User: What is the target?

Advisor: It is a Dps DNA-binding ferritin-like protein from an uncultured Caudovirales phage, possibly just one domain. All structures and binding effects here are computed, not measured.

User: Here is the target sequence: MEQLQKAAKVAFASEFTFYLKAHFFHWNVEGINFQELHALFDTINSEVYSAIDPFAEKIRALGAYAPGSNSRFSVLSQINDETSVKPAEAMVAELLQDSDNMVKVLKRVYDMAEVAGEHGFSNFLAERMDAHRKHSWQLRATSK

And the starting 88-residue minibinder: QSKPEETIELLKELIKLLKKLPKEVEKAKKEMLKMARDIKKNVDNMSDDETLKAVAKIIQKVLPLEGIVPKEADKLLNQIFLIYVDAQ

Predicted structure:
């Protein structure tokens, strides 16, 4: 149980970091494809944001406190915190890599939840993996 | 164990597992080993949070290796991820 709680916090912090990066890119994207990318990054950041509260509540249901500070997210996250505005193509490439990595982090936590018999939590994690697979598909198609 | 001893044991185990990474990812393996050895060398001058952030960066390089390494190495990647999780 303690290992699952710790892994859940890692995935949660990673989701929050991904959300913030996608939102940051939504605000700052430029170029000939602005309208499409602005809309795509808005769709992605909004979807991930909608999962933040439910994810925190799952951590609470496991018997742990949810992390809720920038400094804790920085230590816990497996998604790198981006501080630079970059060309639109680089934004797409970075979010794609991050979305693919989110699936991998979520999968490792999913396996732990299954071993622990936490099937409600593993179901939620599977939904998060599916959402990021869709994000990865759209980002990959956009990067071509 | 004291915090420094626990942190040193974590870094030793991380280095041990990183050495087992297959040749298919030799460039990434060398880079991650250098990062882990540099952290271990400087650990006495680092806070726990600074150490965990530095380890997190190594683990971030492990995630893309899934699907590149042979299937038999998937367990190794999971073991490396769990070192970071257990340190939290």
């Amino acid at each position: 149980m303690e290992q699952l709680q710790k892994a859940a916090k890692v995935a949660f912090a990673s989701e929050f970091t991904f959300y913030l990066k996608a939102h940051f890119f939504h605000w700052n994207v430029e170029g000939i494809n602005f309208q499409e990318l602005h809309a795509l990054f808005d769709t992605i950041n909004s979807e991930v944001y909608s999962a933040i509260d439910p994810f925190a509540e799952k951590i609470r249901a496991l018997g742990a406190y949810a992390p809720g500070s920038n400094s804790r997210f920085s230590v816990l996250s497996q998604i790198n915190d981006e501080t630079s505005v970059k060309p639109a193509e680089a934004m797409v490439a970075e979010l794609l890599q991050d979305s693919d990595n989110m699936v991998k982090v979520l999968k490792r936590v999913y396996d732990m939840a299954e071993v622990a018999g936490e099937h409600g939590f593993s179901n939620f994690l599977a939904e998060r993996m599916d959402a990021h697979r869709k994000h990865s598909w759209q980002l990959r198609a956009t990067s071509k | 164990q004291s915090k420094p001893e626990e942190t040193i044991e974590l870094l030793k185990e991380l280095i041990k597992l990183l050495k087992k990474l297959p040749k298919e990812v030799e460039k990434a393996k060398k880079e991650m080993l250098k990062m882990a050895r540099d952290i271990k060398k400087n650990v006495d001058n680092m806070s726990d949070d600074e150490t965990l952030k530095a380890v997190a960066k190594i683990i971030q390089k492990v995630l893309p290796l899934e699907g590149i390494v042979p299937k038999e190495a998937d367990k190794l990647l999971n073991q490396i991820f769990l070192i970071y999780v257990d340190a939290q």

Where does it sit?

Advisor: Binder helices 3 and 4 lie against the target's first helix around Lys6 and Val10, the stretch from Ser74 to Gln78, and a helix carrying Lys104, Arg108 and Met112. Each variant is compared with the reference, the best design so far.

User: What does E66Q do? Binder Glu66 touches target Lys104 and forms a salt bridge with Arg108.

Advisor: Predicted binding is essentially unchanged, so the reference stays. Gln66 still touches Lys104 and hydrogen-bonds to Arg108, suggesting that a neutral polar group suffices here.

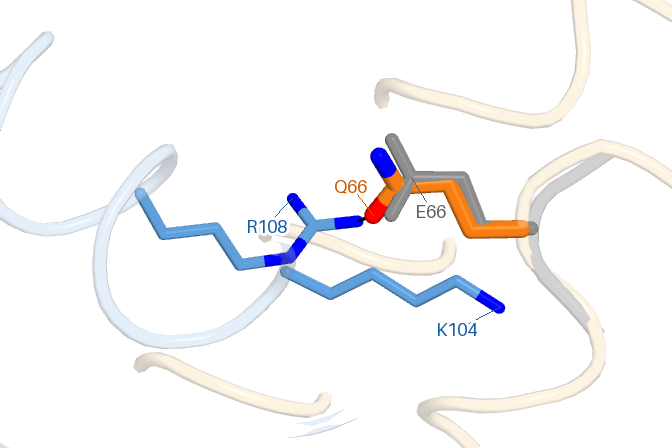
E66Q beside target Lys104 and Arg108, with the old side chain gray, the new orange and target residues blue. Each close-up shows one of several predicted models, with close polar atoms joined by dashes; the description keeps to bonds found in a majority of the models.

User: And L52S/Q60N/L63T? These binder residues meet target Val75, Gln78 and the Asn101/Lys104/Val105 patch, respectively.

Advisor: The variant ranks far worse, with no reliable placement. Losing two leucines probably removes hydrophobic packing, though no swap is isolated.

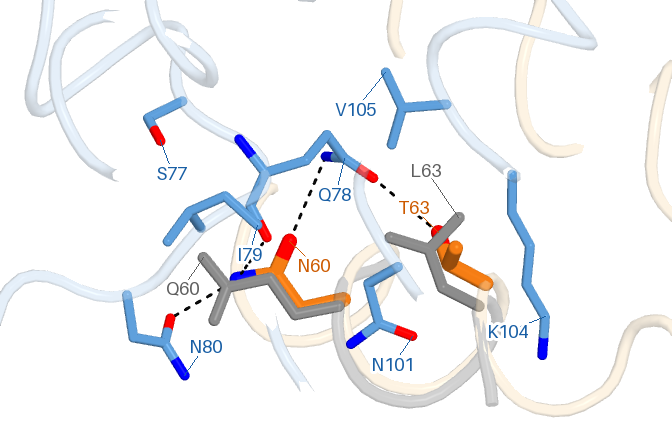
L63T and Q60N near target Gln78, Asn101, Lys104 and Val105.

User: What about K53Q, where the lysine rests on target Ser74 and Val75?

Advisor: It ranks about the same and is not kept. Gln53 hydrogen-bonds to Ser74 and still touches Val75, so the charge seems dispensable.

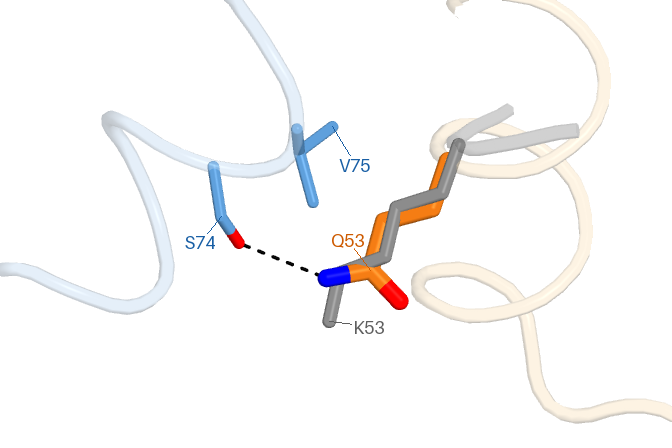
K53Q beside target Ser74 and Val75.

User: Next is T51V/L63F/V85I. Thr51 has no steady contact, Leu63 meets target Asn101, Lys104 and Val105, and Val85 touches target Lys6 and Ala7.

Advisor: Predicted binding is much stronger, and this becomes the reference. The binder shifts: Phe63 lies against target Gln97 and Asn101, Ile85 additionally reaches target Gln3 and Met112, and Val51 stays off the interface. Binder Asp49 and Glu66 gain salt bridges to target Arg72 and Lys104. Larger hydrophobic side chains may fill the interface better, but the credit belongs to the set.

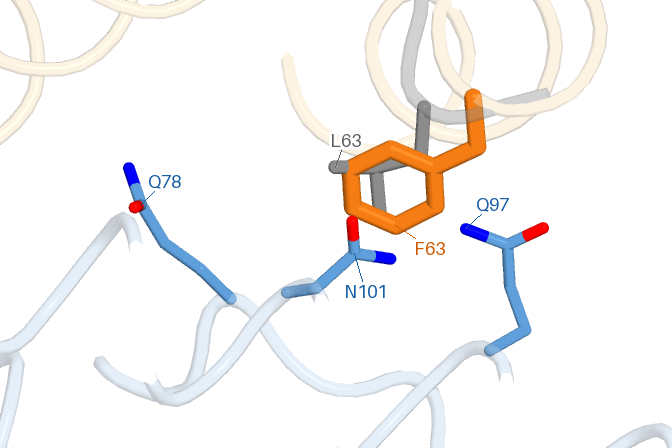
L63F near target Gln78, Gln97 and Asn101, with the old binder overlaid on the new pose.

User: How does N78A fare? Binder Asn78 lies against target Arg108 and hydrogen-bonds to it.

Advisor: It is far inferior by the score. Alanine only grazes Arg108 and the binder moves, so the amide's hydrogen bond probably helps anchor it.

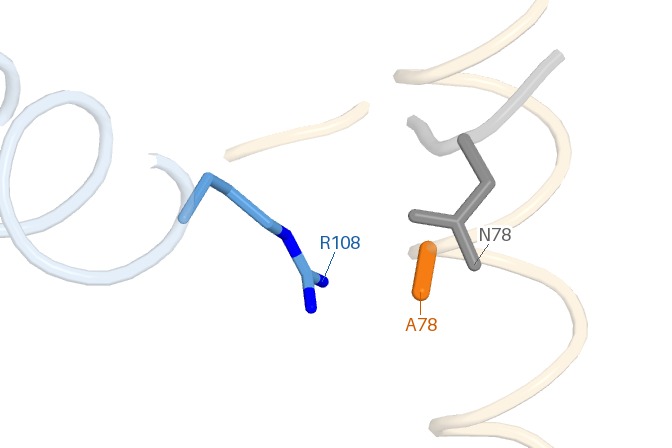
N78A beside target Arg108.

User: What about E66R/D74H/Y84N? The two acids pair with target Lys104 and Arg108, and Tyr84 covers target Val10, Leu76 and Gln78.

Advisor: Predicted binding is greatly reduced, and the placement is uncertain. Removing two acids and adding arginine beside a basic patch plausibly hurts, as might losing the ring.

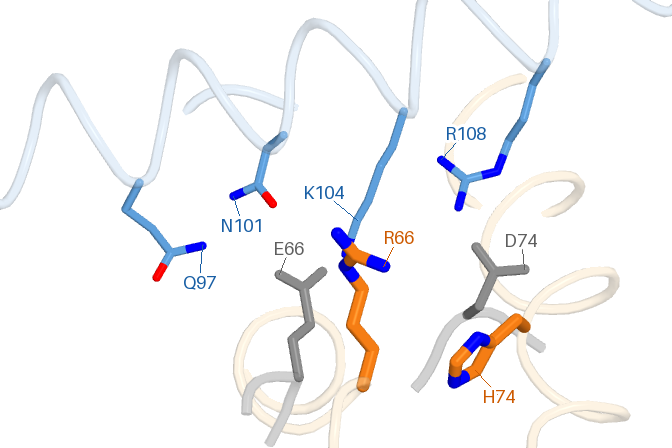
E66R and D74H near target Lys104 and Arg108.

User: And F63Q/F81D/I85Y? Phe63 touches target Gln97 and Asn101; Phe81, target Ala7, Val10, Arg108 and Val109; Ile85, target Gln3, Lys6, Ala7 and Met112.

Advisor: This ranks far worse, without a dependable pose. Aspartate would be costly to bury on that largely nonpolar surface, although the other swaps may contribute.

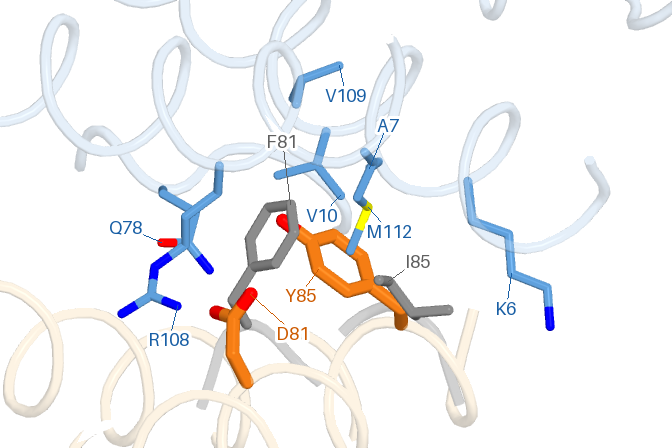
I85Y and F81D near target Ala7, Val10, Val109 and Met112.

User: Does V62A matter? Val62 has no steady target contact.

Advisor: Predicted binding is weaker. Ala62 makes no contact either, yet the salt bridge from binder Asp49 to target Arg72 disappears. Valine may help position helix 3.

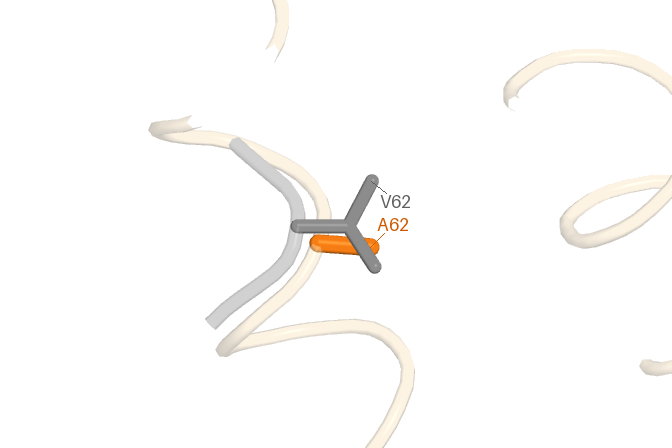
V62A, with no target residue close enough to draw.

User: Next, L52E/I85T/Q88R. Leu52 touches target Val75, Ile85 sits by target Ala7 and Met112, and Gln88 contacts target Leu76 and hydrogen-bonds to the Lys6 backbone.

Advisor: By the score it is far inferior, and no trustworthy pose emerges. Two hydrophobic contacts turn polar and arginine arrives near a lysine; any of these could be responsible.

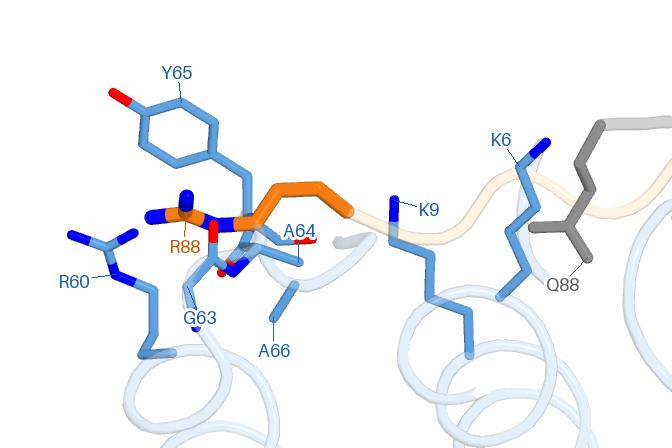
Q88R near target Lys6, Lys9 and Tyr65.

User: What about L52K alone, again at the Val75 contact?

Advisor: Predicted binding is much weaker, with no settled placement. This isolates position 52: a charged side chain apparently cannot replace leucine against the target's nonpolar valine.

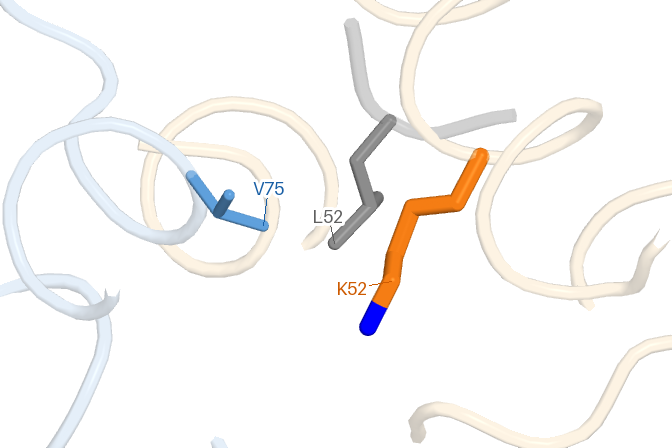
L52K beside target Val75.

User: And Y84H/I85N/Q88W? Together the old residues cover target Lys6, Ala7, Val10, Leu76 and their neighbors.

Advisor: The variant ranks far worse. In a shifted pose, His84 has no steady contact, Asn85 touches target Leu76 and hydrogen-bonds to the Lys6 backbone, and Trp88 reaches target Tyr65. These contacts seemingly cannot replace the lost hydrophobic packing.

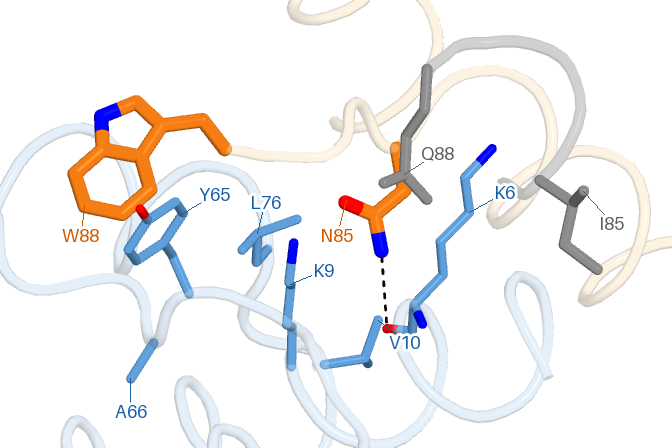
Q88W and I85N near target Lys6, Tyr65 and Leu76.

User: What does E72N do? Binder Glu72 makes no steady target contact.

Advisor: Predicted binding is sharply reduced, and the pose becomes unreliable. The contacts do not explain why.

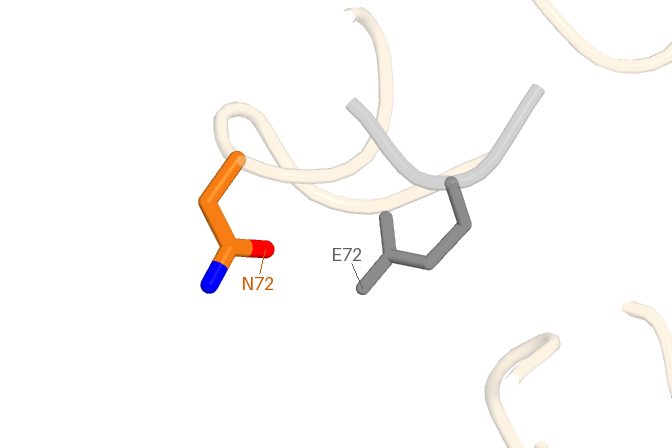
E72N, with no target residue within drawing range.

User: How about E66L, at the salt bridge with target Lys104?

Advisor: It ranks far worse. The binder shifts, with Leu66 touching target Arg108 and hydrogen-bonding to Lys104 through its backbone. Since glutamine is tolerated in the starting design, polarity may matter more than charge.

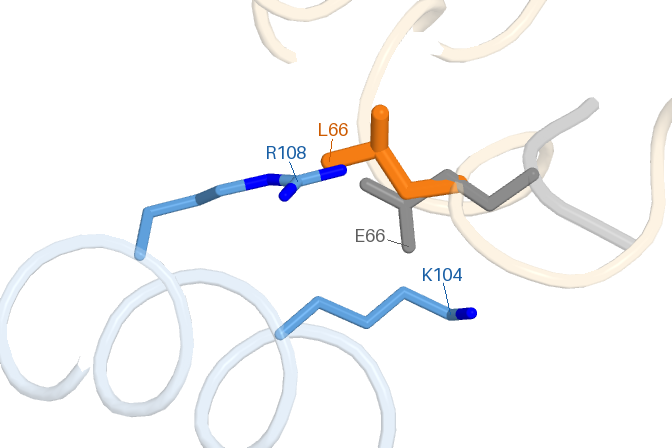
E66L beside target Lys104 and Arg108.

User: And I59V? Ile59 rests against target Gln78.

Advisor: Predicted binding is much weaker. Valine scarcely reaches Gln78, the binder moves, and the salt bridge to target Arg72 is lost. Isoleucine's extra carbon seems necessary to span the gap.

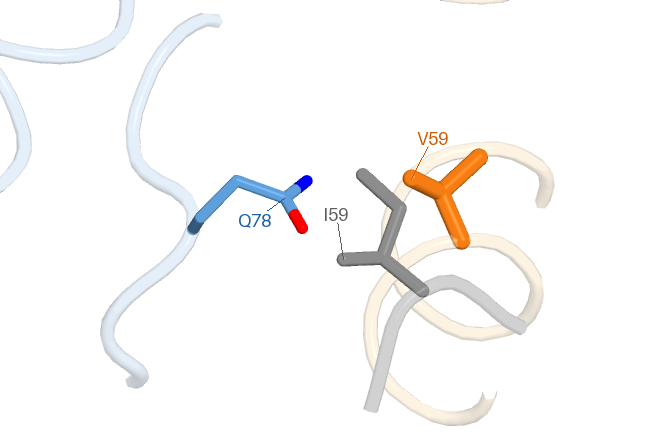
I59V beside target Gln78.

User: Next is Q60N/L77F/Y84W. Gln60 touches target Asn80, Leu77 grazes target Arg108, and Tyr84 covers target Val10, Leu76 and Gln78.

Advisor: It is far inferior by the score, with no convincing placement. Two bulkier rings may crowd the interface or the binder's core, but their effects cannot be separated from the shortened amide's.

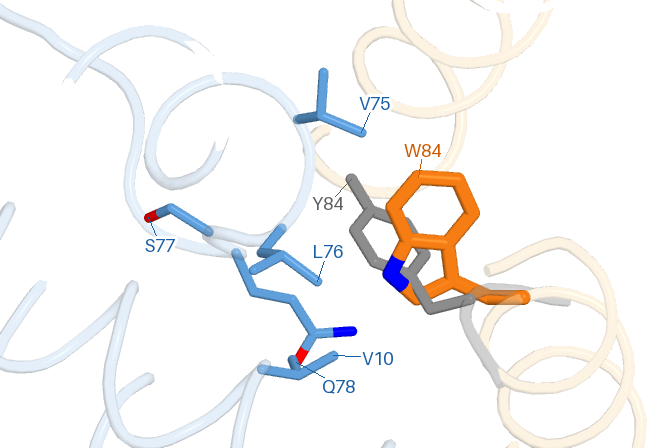
Y84W near target Val10, Leu76 and Gln78.

User: What about D49T/F63Y/D74E? The aspartates pair with target Arg72 and Arg108, and Phe63 meets target Gln97 and Asn101.

Advisor: Predicted binding is greatly reduced. The pose shifts, and Tyr63 hydrogen-bonds to target Gln78 while touching Asn101, Lys104 and Val105. Thr49 only brushes target Val75, and Glu74 has no steady partner. Losing both salt bridges may outweigh the new bond.

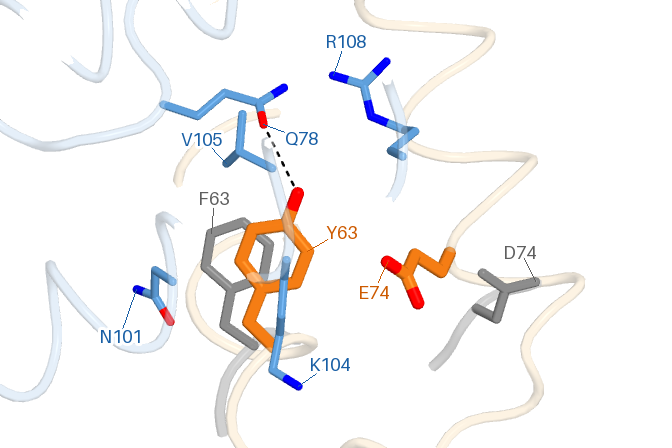
F63Y and D74E near target Gln78, Lys104 and Arg108.

User: And E66R/F81L/Q88G? Glu66 pairs with target Lys104, Phe81 covers the patch around target Val10 and Val109, and Gln88 holds target Lys6 and Leu76.

Advisor: This ranks far worse. The binder moves, Arg66 sits by the like-charged Lys104, and Leu81 merely skims target Gln78. Gly88 makes backbone hydrogen bonds to target Gln5, Lys9 and Tyr65. Repulsion and lost aromatic packing are both plausible causes.

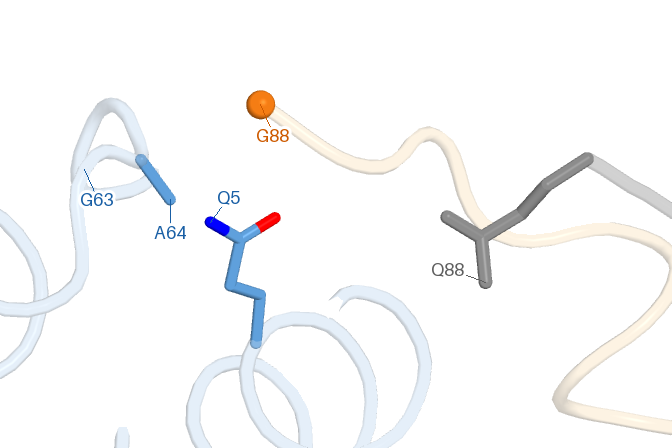
Q88G near target Gln5, Gly63 and Ala64.

User: What does Y84I do? Tyr84 touches target Val10, Leu76 and Gln78.

Advisor: Predicted binding is improved, making this the reference. Ile84 touches only Leu76, while binder Phe63 now lies against target Gln78, Ile79 and Asn80. A compact hydrophobic side chain may let the helices settle better against that loop.

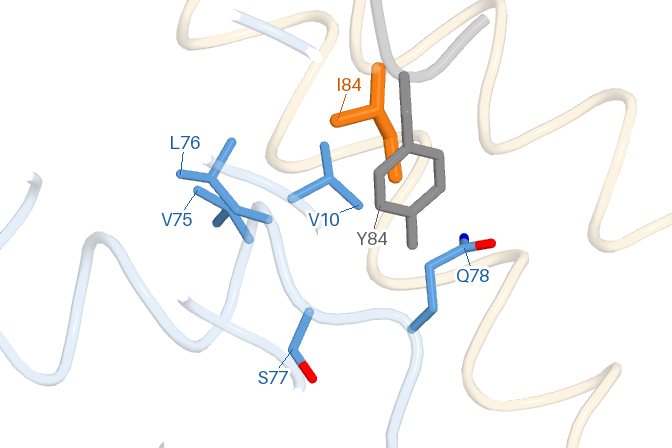
Y84I near target Val10, Leu76 and Gln78.

User: And E6R? Binder Glu6, in helix 1, has no steady target contact.

Advisor: The variant ranks far worse, and its placement is doubtful. Interface contacts offer no explanation, though reversing the charge might disturb the binder's fold or its attraction to a basic site.

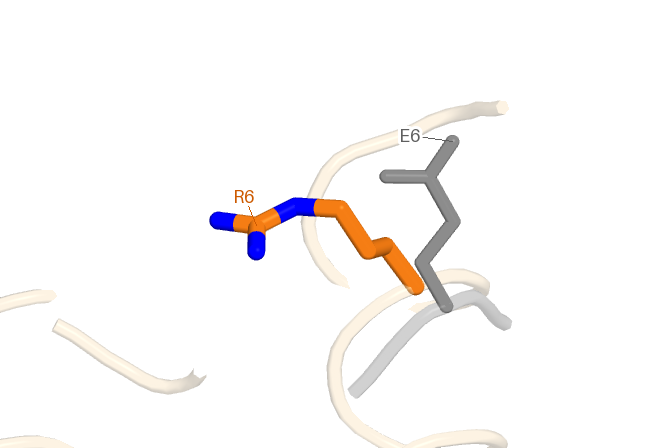
E6R, with no target residue near enough to show.

User: Which design is best overall?

Advisor: The one carrying T51V/L63F/Y84I/V85I, which ranks far better than the start and has a confidently predicted interface.

Its sequence is: QSKPEETIELLKELIKLLKKLPKEVEKAKKEMLKMARDIKKNVDNMSDDEVLKAVAKIIQKVFPLEGIVPKEADKLLNQIFLIIIDAQ

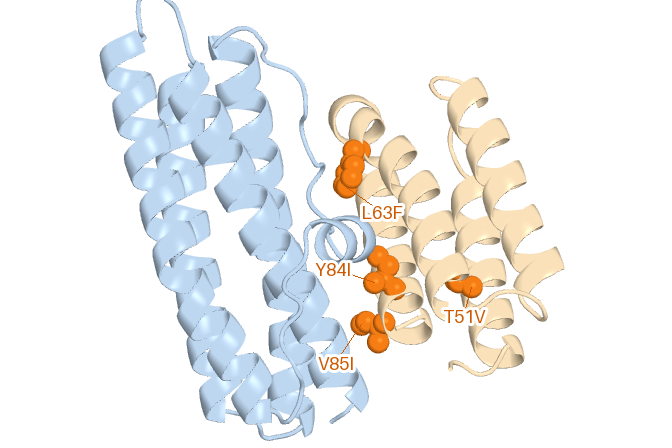
The final complex, with the target pale blue, the binder pale orange and side chains that differ from the start as orange spheres.

User: What does this target want from a binder?

Advisor: The predictions favor a hydrophobic center. On helix 3, that means Leu52 against target Val75, Ile59 against target Gln78, and Phe63 along the same loop. On helix 4, Phe81 covers target Ala7, Val10, Val109 and Met112, Ile84 meets target Leu76, and Ile85 sits by target Ala7 and Met112. Support for Phe63, Phe81 and Ile85 comes only from combined swaps.

Around this center they favor polar partners: binder Asn78 for target Arg108, Asp74 for target Lys104, Glu66 for target Gln97 and Asn101, and Gln88 for the target's Lys6 backbone.

They disfavor charge at binder position 52, shorter side chains at 59 and 78, leucine at 66, and probably added positive charge near the basic patch. Tyrosine at 84 ranks below isoleucine despite its wider reach. Binder Glu6, Val62 and Glu72 are also best kept, although none steadily touches the target.